Side-chain substitutions in a minibinder against aconitate hydratase

The target is aconitate hydratase from Kurthia zopfii, or possibly one domain of it. The site is a mostly helical surface where hydrophobic and aromatic side chains lie among charged ones.

Target sequence: MIKPNLQSAVHNLIIYDLAIRTLNYNLPKIEELKTGSIYKAYTELLLIELRKDYKPLKQQLMLERISIVKWQQVDQFFSDVIVSTSGNDQSLRYAKKVLQYEVDSLVNYSPLS

Starting binder, 63 residues: QRVVFDAGDFSEEELRFLESIYEAMLRSRNASLLSSRPGRILFDFLRAALRRNGYPVRRRRRQ

Predicted starting complex, target first:
Amino acid sequence: MIKPNLQSAVHNLIIYDLAIRTLNYNLPKIEELKTGSIYKAYTELLLIELRKDYKPLKQQLMLERISIVKWQQVDQFFSDVIVSTSGNDQSLRYAKKVLQYEVDSLVNYSPLS
Amino acid sequence: QRVVFDAGDFSEEELRFLESIYEAMLRSRNASLLSSRPGRILFDFLRAALRRNGYPVRRRRRQ
Repeated sequence: MIKPNLQSAVHNLIIYDLAIRTLNYNLPKIEELKTGSIYKAYTELLLIELRKDYKPLKQQLMLERISIVKWQQVDQFFSDVIVSTSGNDQSLRYAKKVLQYEVDSLVNYSPLS
Repeated sequence: QRVVFDAGDFSEEELRFLESIYEAMLRSRNASLLSSRPGRILFDFLRAALRRNGYPVRRRRRQ
């Protein structure tokens, strides 16, 4: 059971984790043509900044015995994240639209949006 | 490692994309990007490319 005072921190960890996974997944798919190389460079800068925030947050929660185990697809609308706790693993269900919004808000990644 | 960008001609659509990245880097979150060596190089490239192509280059946003 995640303590109420840690729920916001766990949510932030999950959003940062997903943001970093998404950028890492997209990075090698960017073509290296003129604007693609620029987009790739911008994406790499974002990853550096995200990791600066992610690493201490992850370490803080690991001291509380909280860590992300894995992501699971549920269906076209939902994803589950499995979080280890000191007692049992917890399954947290997220609407994919909420995850997309939170990640986009965190990274301001799409220069056309 | 040095980051080097092609200074070739850009289409209208490409220039609007560069402008979008330039504006994203000017926002407060992206201001910390401008303090790094790679971030400064990218920002200066974008500014020069936009200016060379007649796009207005806005002042850096102040806090």

All structures and changes in binding described here come from computation, and none from laboratory measurement. At the start, the binder's first two helices lay hydrophobic side chains against target residues including Ile38, Tyr39, Tyr42 and Leu45, while its loops reach the target's Lys34 and Glu49. Each mutant is made from, and compared with, the best design so far, called the reference.

The first mutant has serine in place of Phe17 and valine in place of Leu33, and it ranks worse. In the reference, Phe17 on the first helix touches target Thr35, Tyr39 and Leu112, and loop residue Leu33 rests against target Leu45 and Glu49. The mutant cannot be placed reliably. Both substitutions remove hydrophobic surface, and either could be responsible.

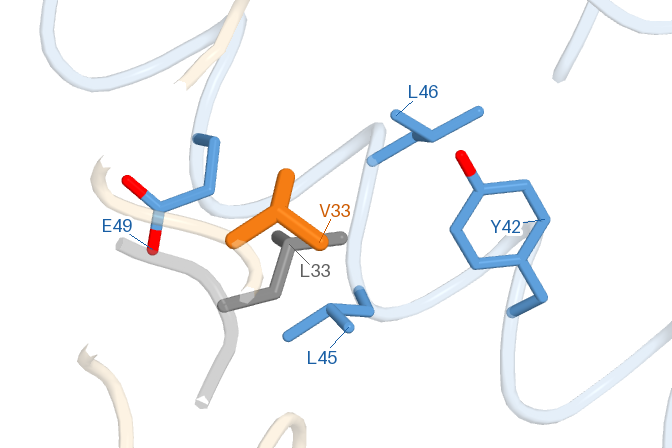
Valine in place of Leu33, with the old side chain gray, the new one orange, and target Tyr42, Leu45, Leu46 and Glu49 blue. Throughout, dashed lines are the polar contacts of just the one model drawn; the description keeps to bonds found in a majority of the models.

With valine in place of Phe10 and serine in place of Leu33, the design is predicted to bind far worse. The Phe10 ring extends from a loop to cover target Lys34, Thr35 and Ile38. Shrinking two separate contact residues plausibly costs packing, although the mutant's own arrangement is uncertain.

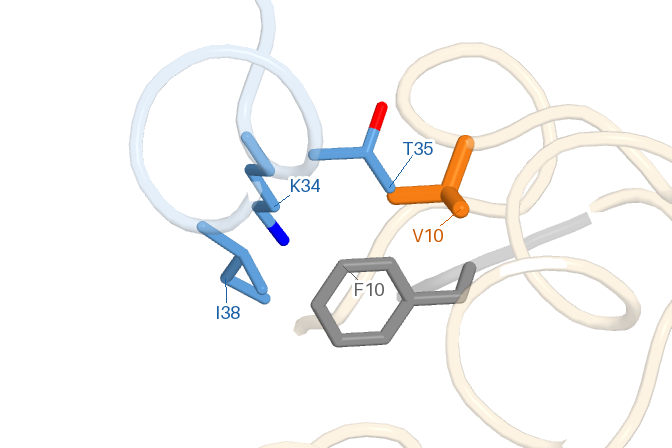
Valine in place of Phe10, beside target Lys34, Thr35 and Ile38.

Aspartate in place of Asn30 is computed to be unfavorable. This loop asparagine only grazes target Leu46, and the aspartate has no dependable modelled position. Since the shape hardly changes, the likely problem is the new negative charge near target Glu49.

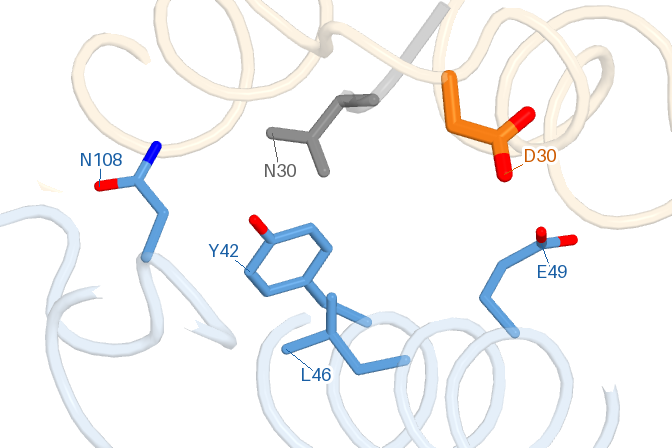
Aspartate in place of Asn30, overlaid on the reference pose near target Tyr42, Leu46, Glu49 and Asn108.

Glycine in place of Leu33 ranks worse. No clear binding arrangement emerges, but glycine has no side chain to set against target Leu45 and Glu49, and it makes loops more flexible. Tested alone, the substitution suggests that Leu33 contributes packing, loop shape or both.

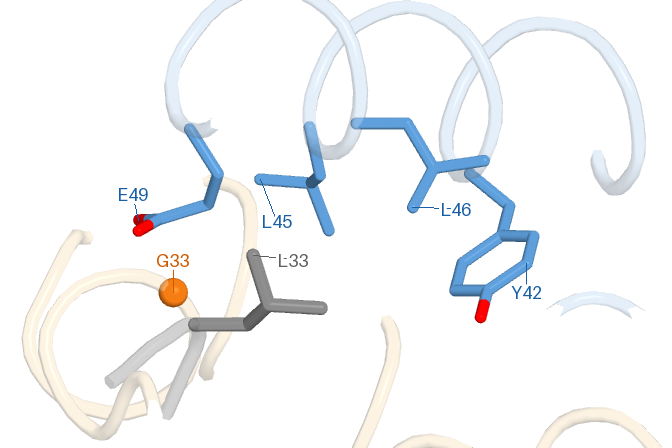
Glycine in place of Leu33, near target Leu45 and Glu49.

Tyrosine in place of Phe10 is predicted to bind better, and this mutant becomes the reference. The ring stays against target Lys34 and Thr35 but gives up Ile38. A hydroxyl may suit these polar neighbors, though no new hydrogen bond appears to explain the gain.

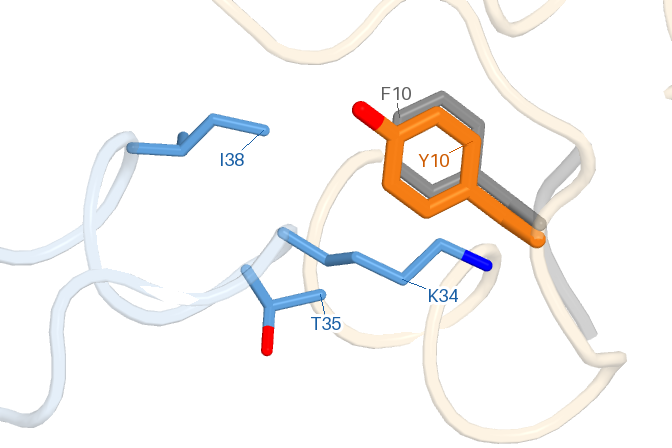
Tyrosine in place of Phe10, beside target Lys34, Thr35 and Ile38.

Putting phenylalanine back in place of Tyr10, with methionine in place of Phe17, has a strongly negative predicted effect. The first substitution undoes the previous gain, and the second swaps a rigid ring on target Thr35, Tyr39 and Leu112 for a flexible chain. The resulting contacts are unresolved.

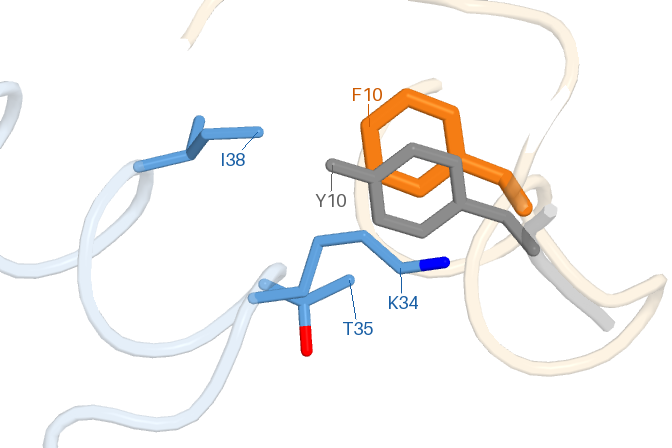
Phenylalanine in place of Tyr10, beside target Lys34, Thr35 and Ile38.

A mutant with serine in place of Asp9 and leucine in place of Phe45 ranks far worse. Loop residue Asp9 makes a backbone hydrogen bond to target Lys34, and Phe45 on the second helix leans on target Ile38. Serine could in principle keep a backbone bond, which casts suspicion on the lost ring, but there is no trustworthy structure and neither change is isolated.

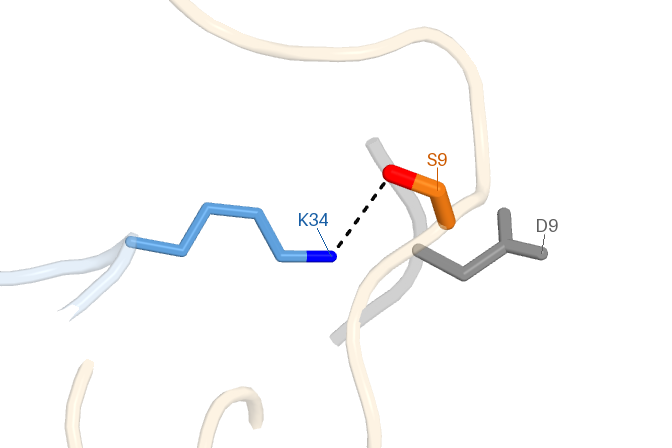
Serine in place of Asp9, beside target Lys34.

Aspartate in place of Ser32, with lysine in place of the binder's Leu46, is computed to be highly unfavorable. Loop residue Ser32 hydrogen-bonds to target Glu49, which aspartate would tend to repel. Binder Leu46, on the second helix, only brushes target Ile38, but lysine would bring charge toward that hydrophobic residue. Both explanations are tentative, as the mutant's placement is unclear.

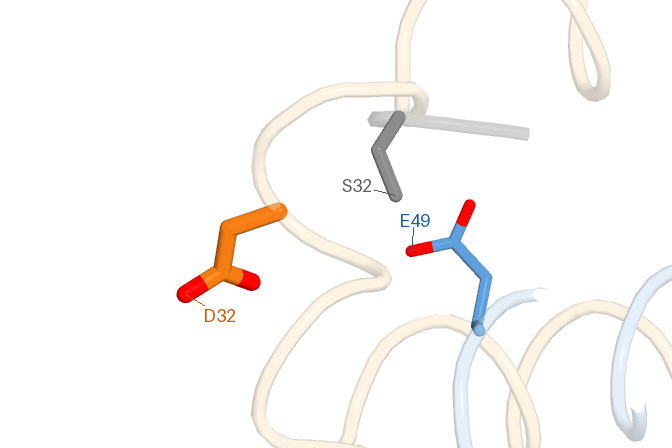
Aspartate in place of Ser32, overlaid on the reference pose beside target Glu49.

Leucine in place of Phe17 is predicted to bind worse. It keeps target Thr35 and Leu112 but trades Tyr39 for Pro111, which binder Ser20 now also touches. The new contacts apparently fail to make up for the change.

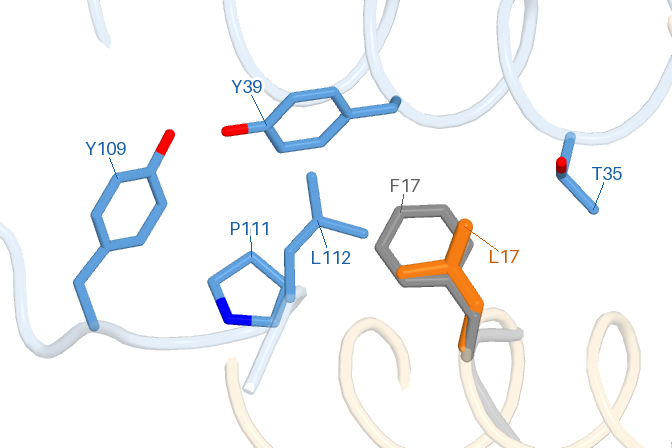
Leucine in place of Phe17, among target Thr35, Tyr39, Pro111 and Leu112.

Alanine in place of Met25 ranks far worse. Methionine reaches from the first helix to target Tyr42, whereas alanine's methyl scarcely gets there, and binder Leu33 also loses contact with target Glu49. Covering this tyrosine seems to need a long nonpolar side chain.

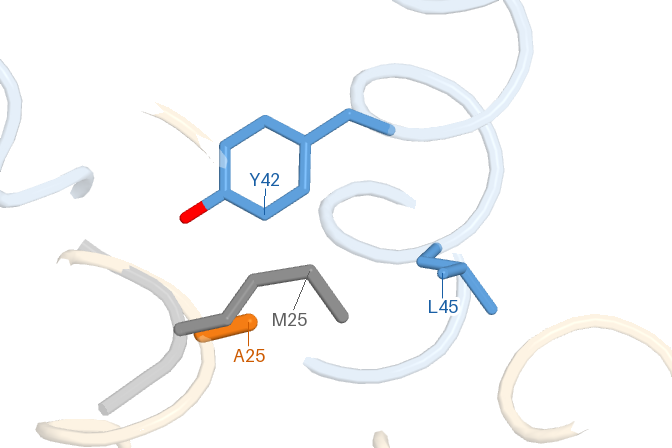
Alanine in place of Met25, near target Tyr42 and Leu45.

Glutamine in place of Asp9 and serine in place of Ala24 leave the ranking about unchanged, and neither is kept. Gln9 preserves the backbone bond to target Lys34. On the first helix, Ala24 hardly meets target Tyr42, while Ser24 hydrogen-bonds to it and to the backbone of target Asn108. Such bonds may only repay the cost of taking polar groups out of water.

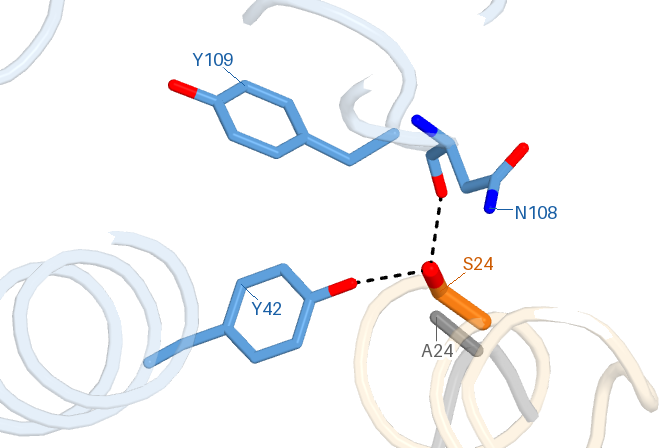
Serine in place of Ala24, near target Tyr42, Asn108 and Tyr109.

For tyrosine in place of Phe17, the predicted effect is strongly negative. The ring retains target Thr35 and Tyr39 and exchanges Leu112 for Pro111, which hardly explains so large a drop. The hydroxyl that is favored at position 10 may be awkward to accommodate here.

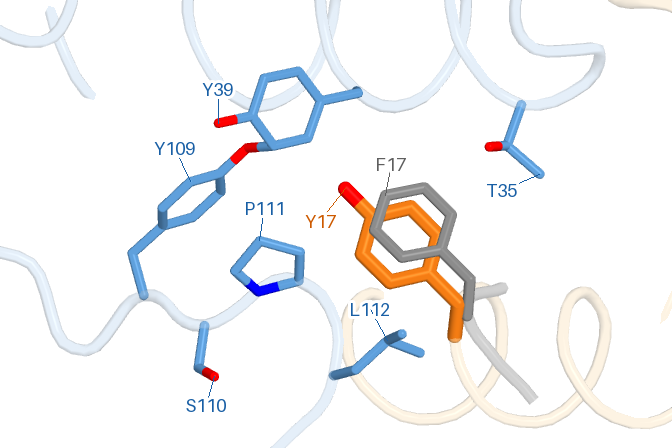
Tyrosine in place of Phe17, among target Thr35, Tyr39, Pro111 and Leu112.

The mutant with methionine in place of Phe17 and threonine in place of Ser20 ranks worse. Methionine holds target Thr35 and Tyr39 but loses Leu112. Position 20, on the same helix, has no consistent target contact before or after, although threonine could affect the helix itself.

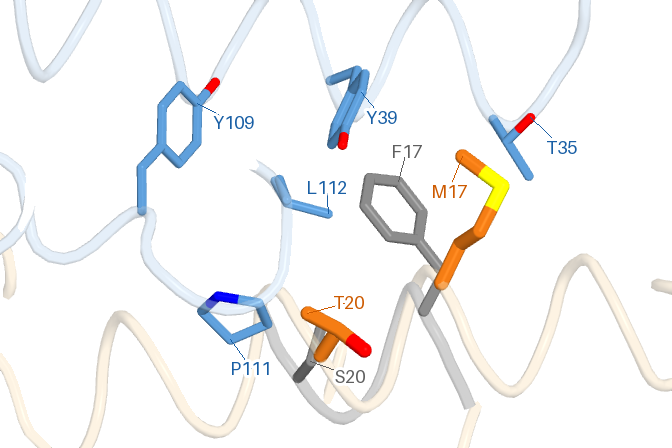
Methionine in place of Phe17 and threonine in place of Ser20, near target Thr35, Tyr39, Pro111 and Leu112.

Glutamate in place of Asp6, with leucine in place of Asn30, is computed to be favorable, and both enter the reference. At loop position 6, contact with target Lys34 becomes marginal. Asn30 only skims target Tyr42 in the previous reference, whereas Leu30 settles against target Glu49 and Leu50. This added packing is a plausible contributor, but the result belongs to the pair.

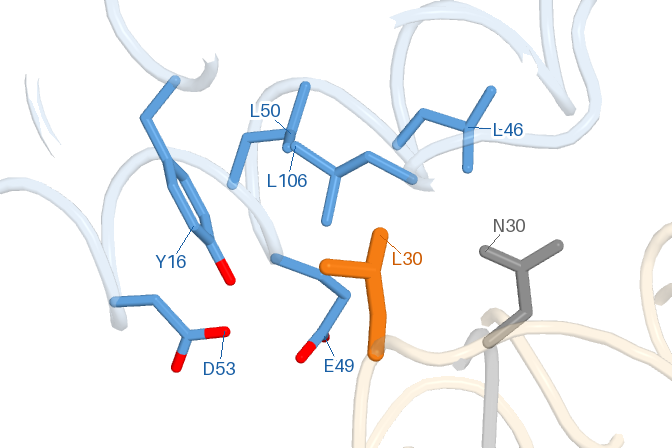
Leucine in place of Asn30, with the old binder overlaid on the new pose, near target Leu46, Glu49, Leu50 and Leu106.

With threonine in place of Asp9 and leucine in place of Glu14, binding is predicted to be far worse. Glu14, on the first helix, forms a salt bridge with target Lys34 and touches Thr35. Leucine cannot pair with a charge, and branched threonine might disturb the backbone bond to the same lysine. The modelled complex is too uncertain to distinguish these causes.

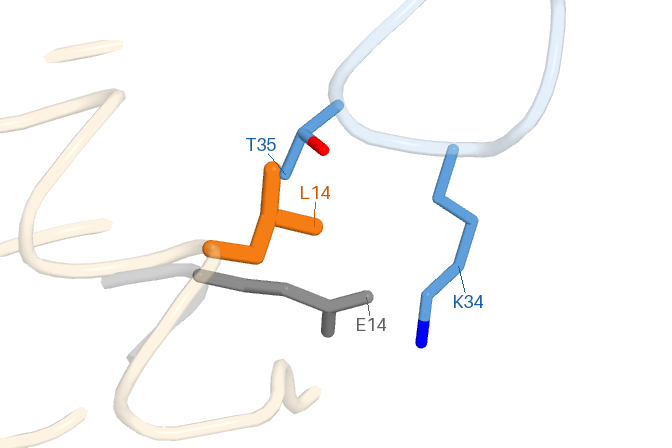
Leucine in place of Glu14, overlaid on the reference pose beside target Lys34 and Thr35.

Valine in place of Phe17 is computed to be roughly neutral, so phenylalanine stays. Valine keeps target Thr35 and Tyr39 without Leu112. Elsewhere, binder Ile21, Ala24 and Leu33 gain contact with target Ile38, Tyr42 and Leu46 respectively, while binder Tyr10 leaves target Thr35 and the Glu14 salt bridge opens. These shifts may cancel, and in this reference a ring at position 17 appears dispensable.

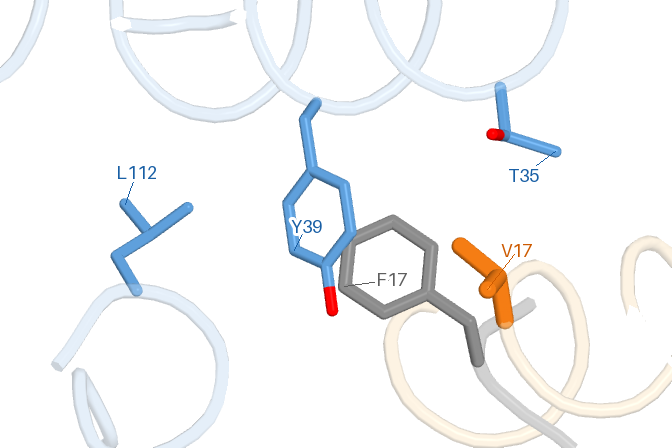
Valine in place of Phe17, near target Thr35, Tyr39 and Leu112.

Lysine in place of Arg29, with phenylalanine in place of Leu30, ranks better and gives the new reference. Either basic residue at loop position 29 makes only glancing contact with target Ser105 and Leu106. Phe30 keeps target Glu49 and Leu50 and adds Leu46, Leu106 and Val107, while binder Leu42 gains packing against target Ala41 and Leu45. The ring appears to fill a hydrophobic patch more fully, though its effect is not separated from the lysine's.

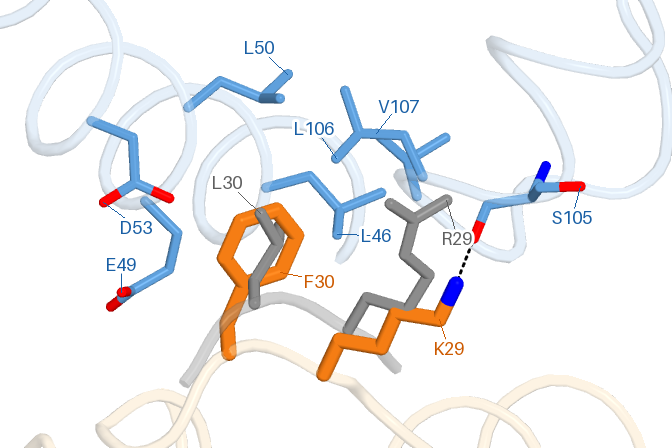
Phenylalanine in place of Leu30 and lysine in place of Arg29, near target Leu46, Glu49, Leu50, Ser105, Leu106 and Val107.

This mutant is the best design overall. It carries Glu6, Tyr10, Lys29 and Phe30, ranks far better than the start, and has a confidently predicted interface.

Final binder: QRVVFEAGDYSEEELRFLESIYEAMLRSKFASLLSSRPGRILFDFLRAALRRNGYPVRRRRRQ

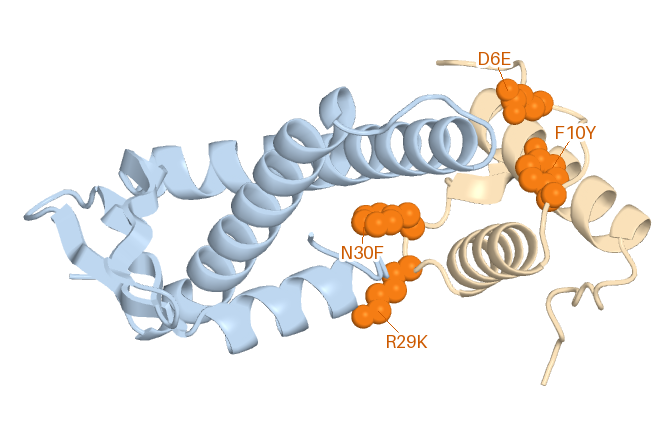
The final complex, with the target pale blue, the binder pale orange, and side chains that differ from the start as orange spheres.

The predictions favor a binder with a hydrophobic center. Phe5, Leu18 and Phe45 cover target Ile38, while Ile21, Met25 and Leu42 cover target Tyr42, and Leu33 meets target Leu45. Position 25 prefers a long nonpolar side chain, and the best designs put a large hydrophobic one at position 30, facing target Leu50. At position 17 nothing tried beats phenylalanine, and only valine matches it.

Around that center, the predictions favor polar partners: Tyr10, Glu14 and the backbone of residue 9 at target Lys34, and Ser32 bonding to target Glu49 and Lys52. They argue against truncating Met25 or Leu33, against tyrosine or leucine at position 17, and against aspartate at position 30. On the weaker evidence of double mutants, they also discourage aspartate at position 32 and giving up Glu14 or Phe45.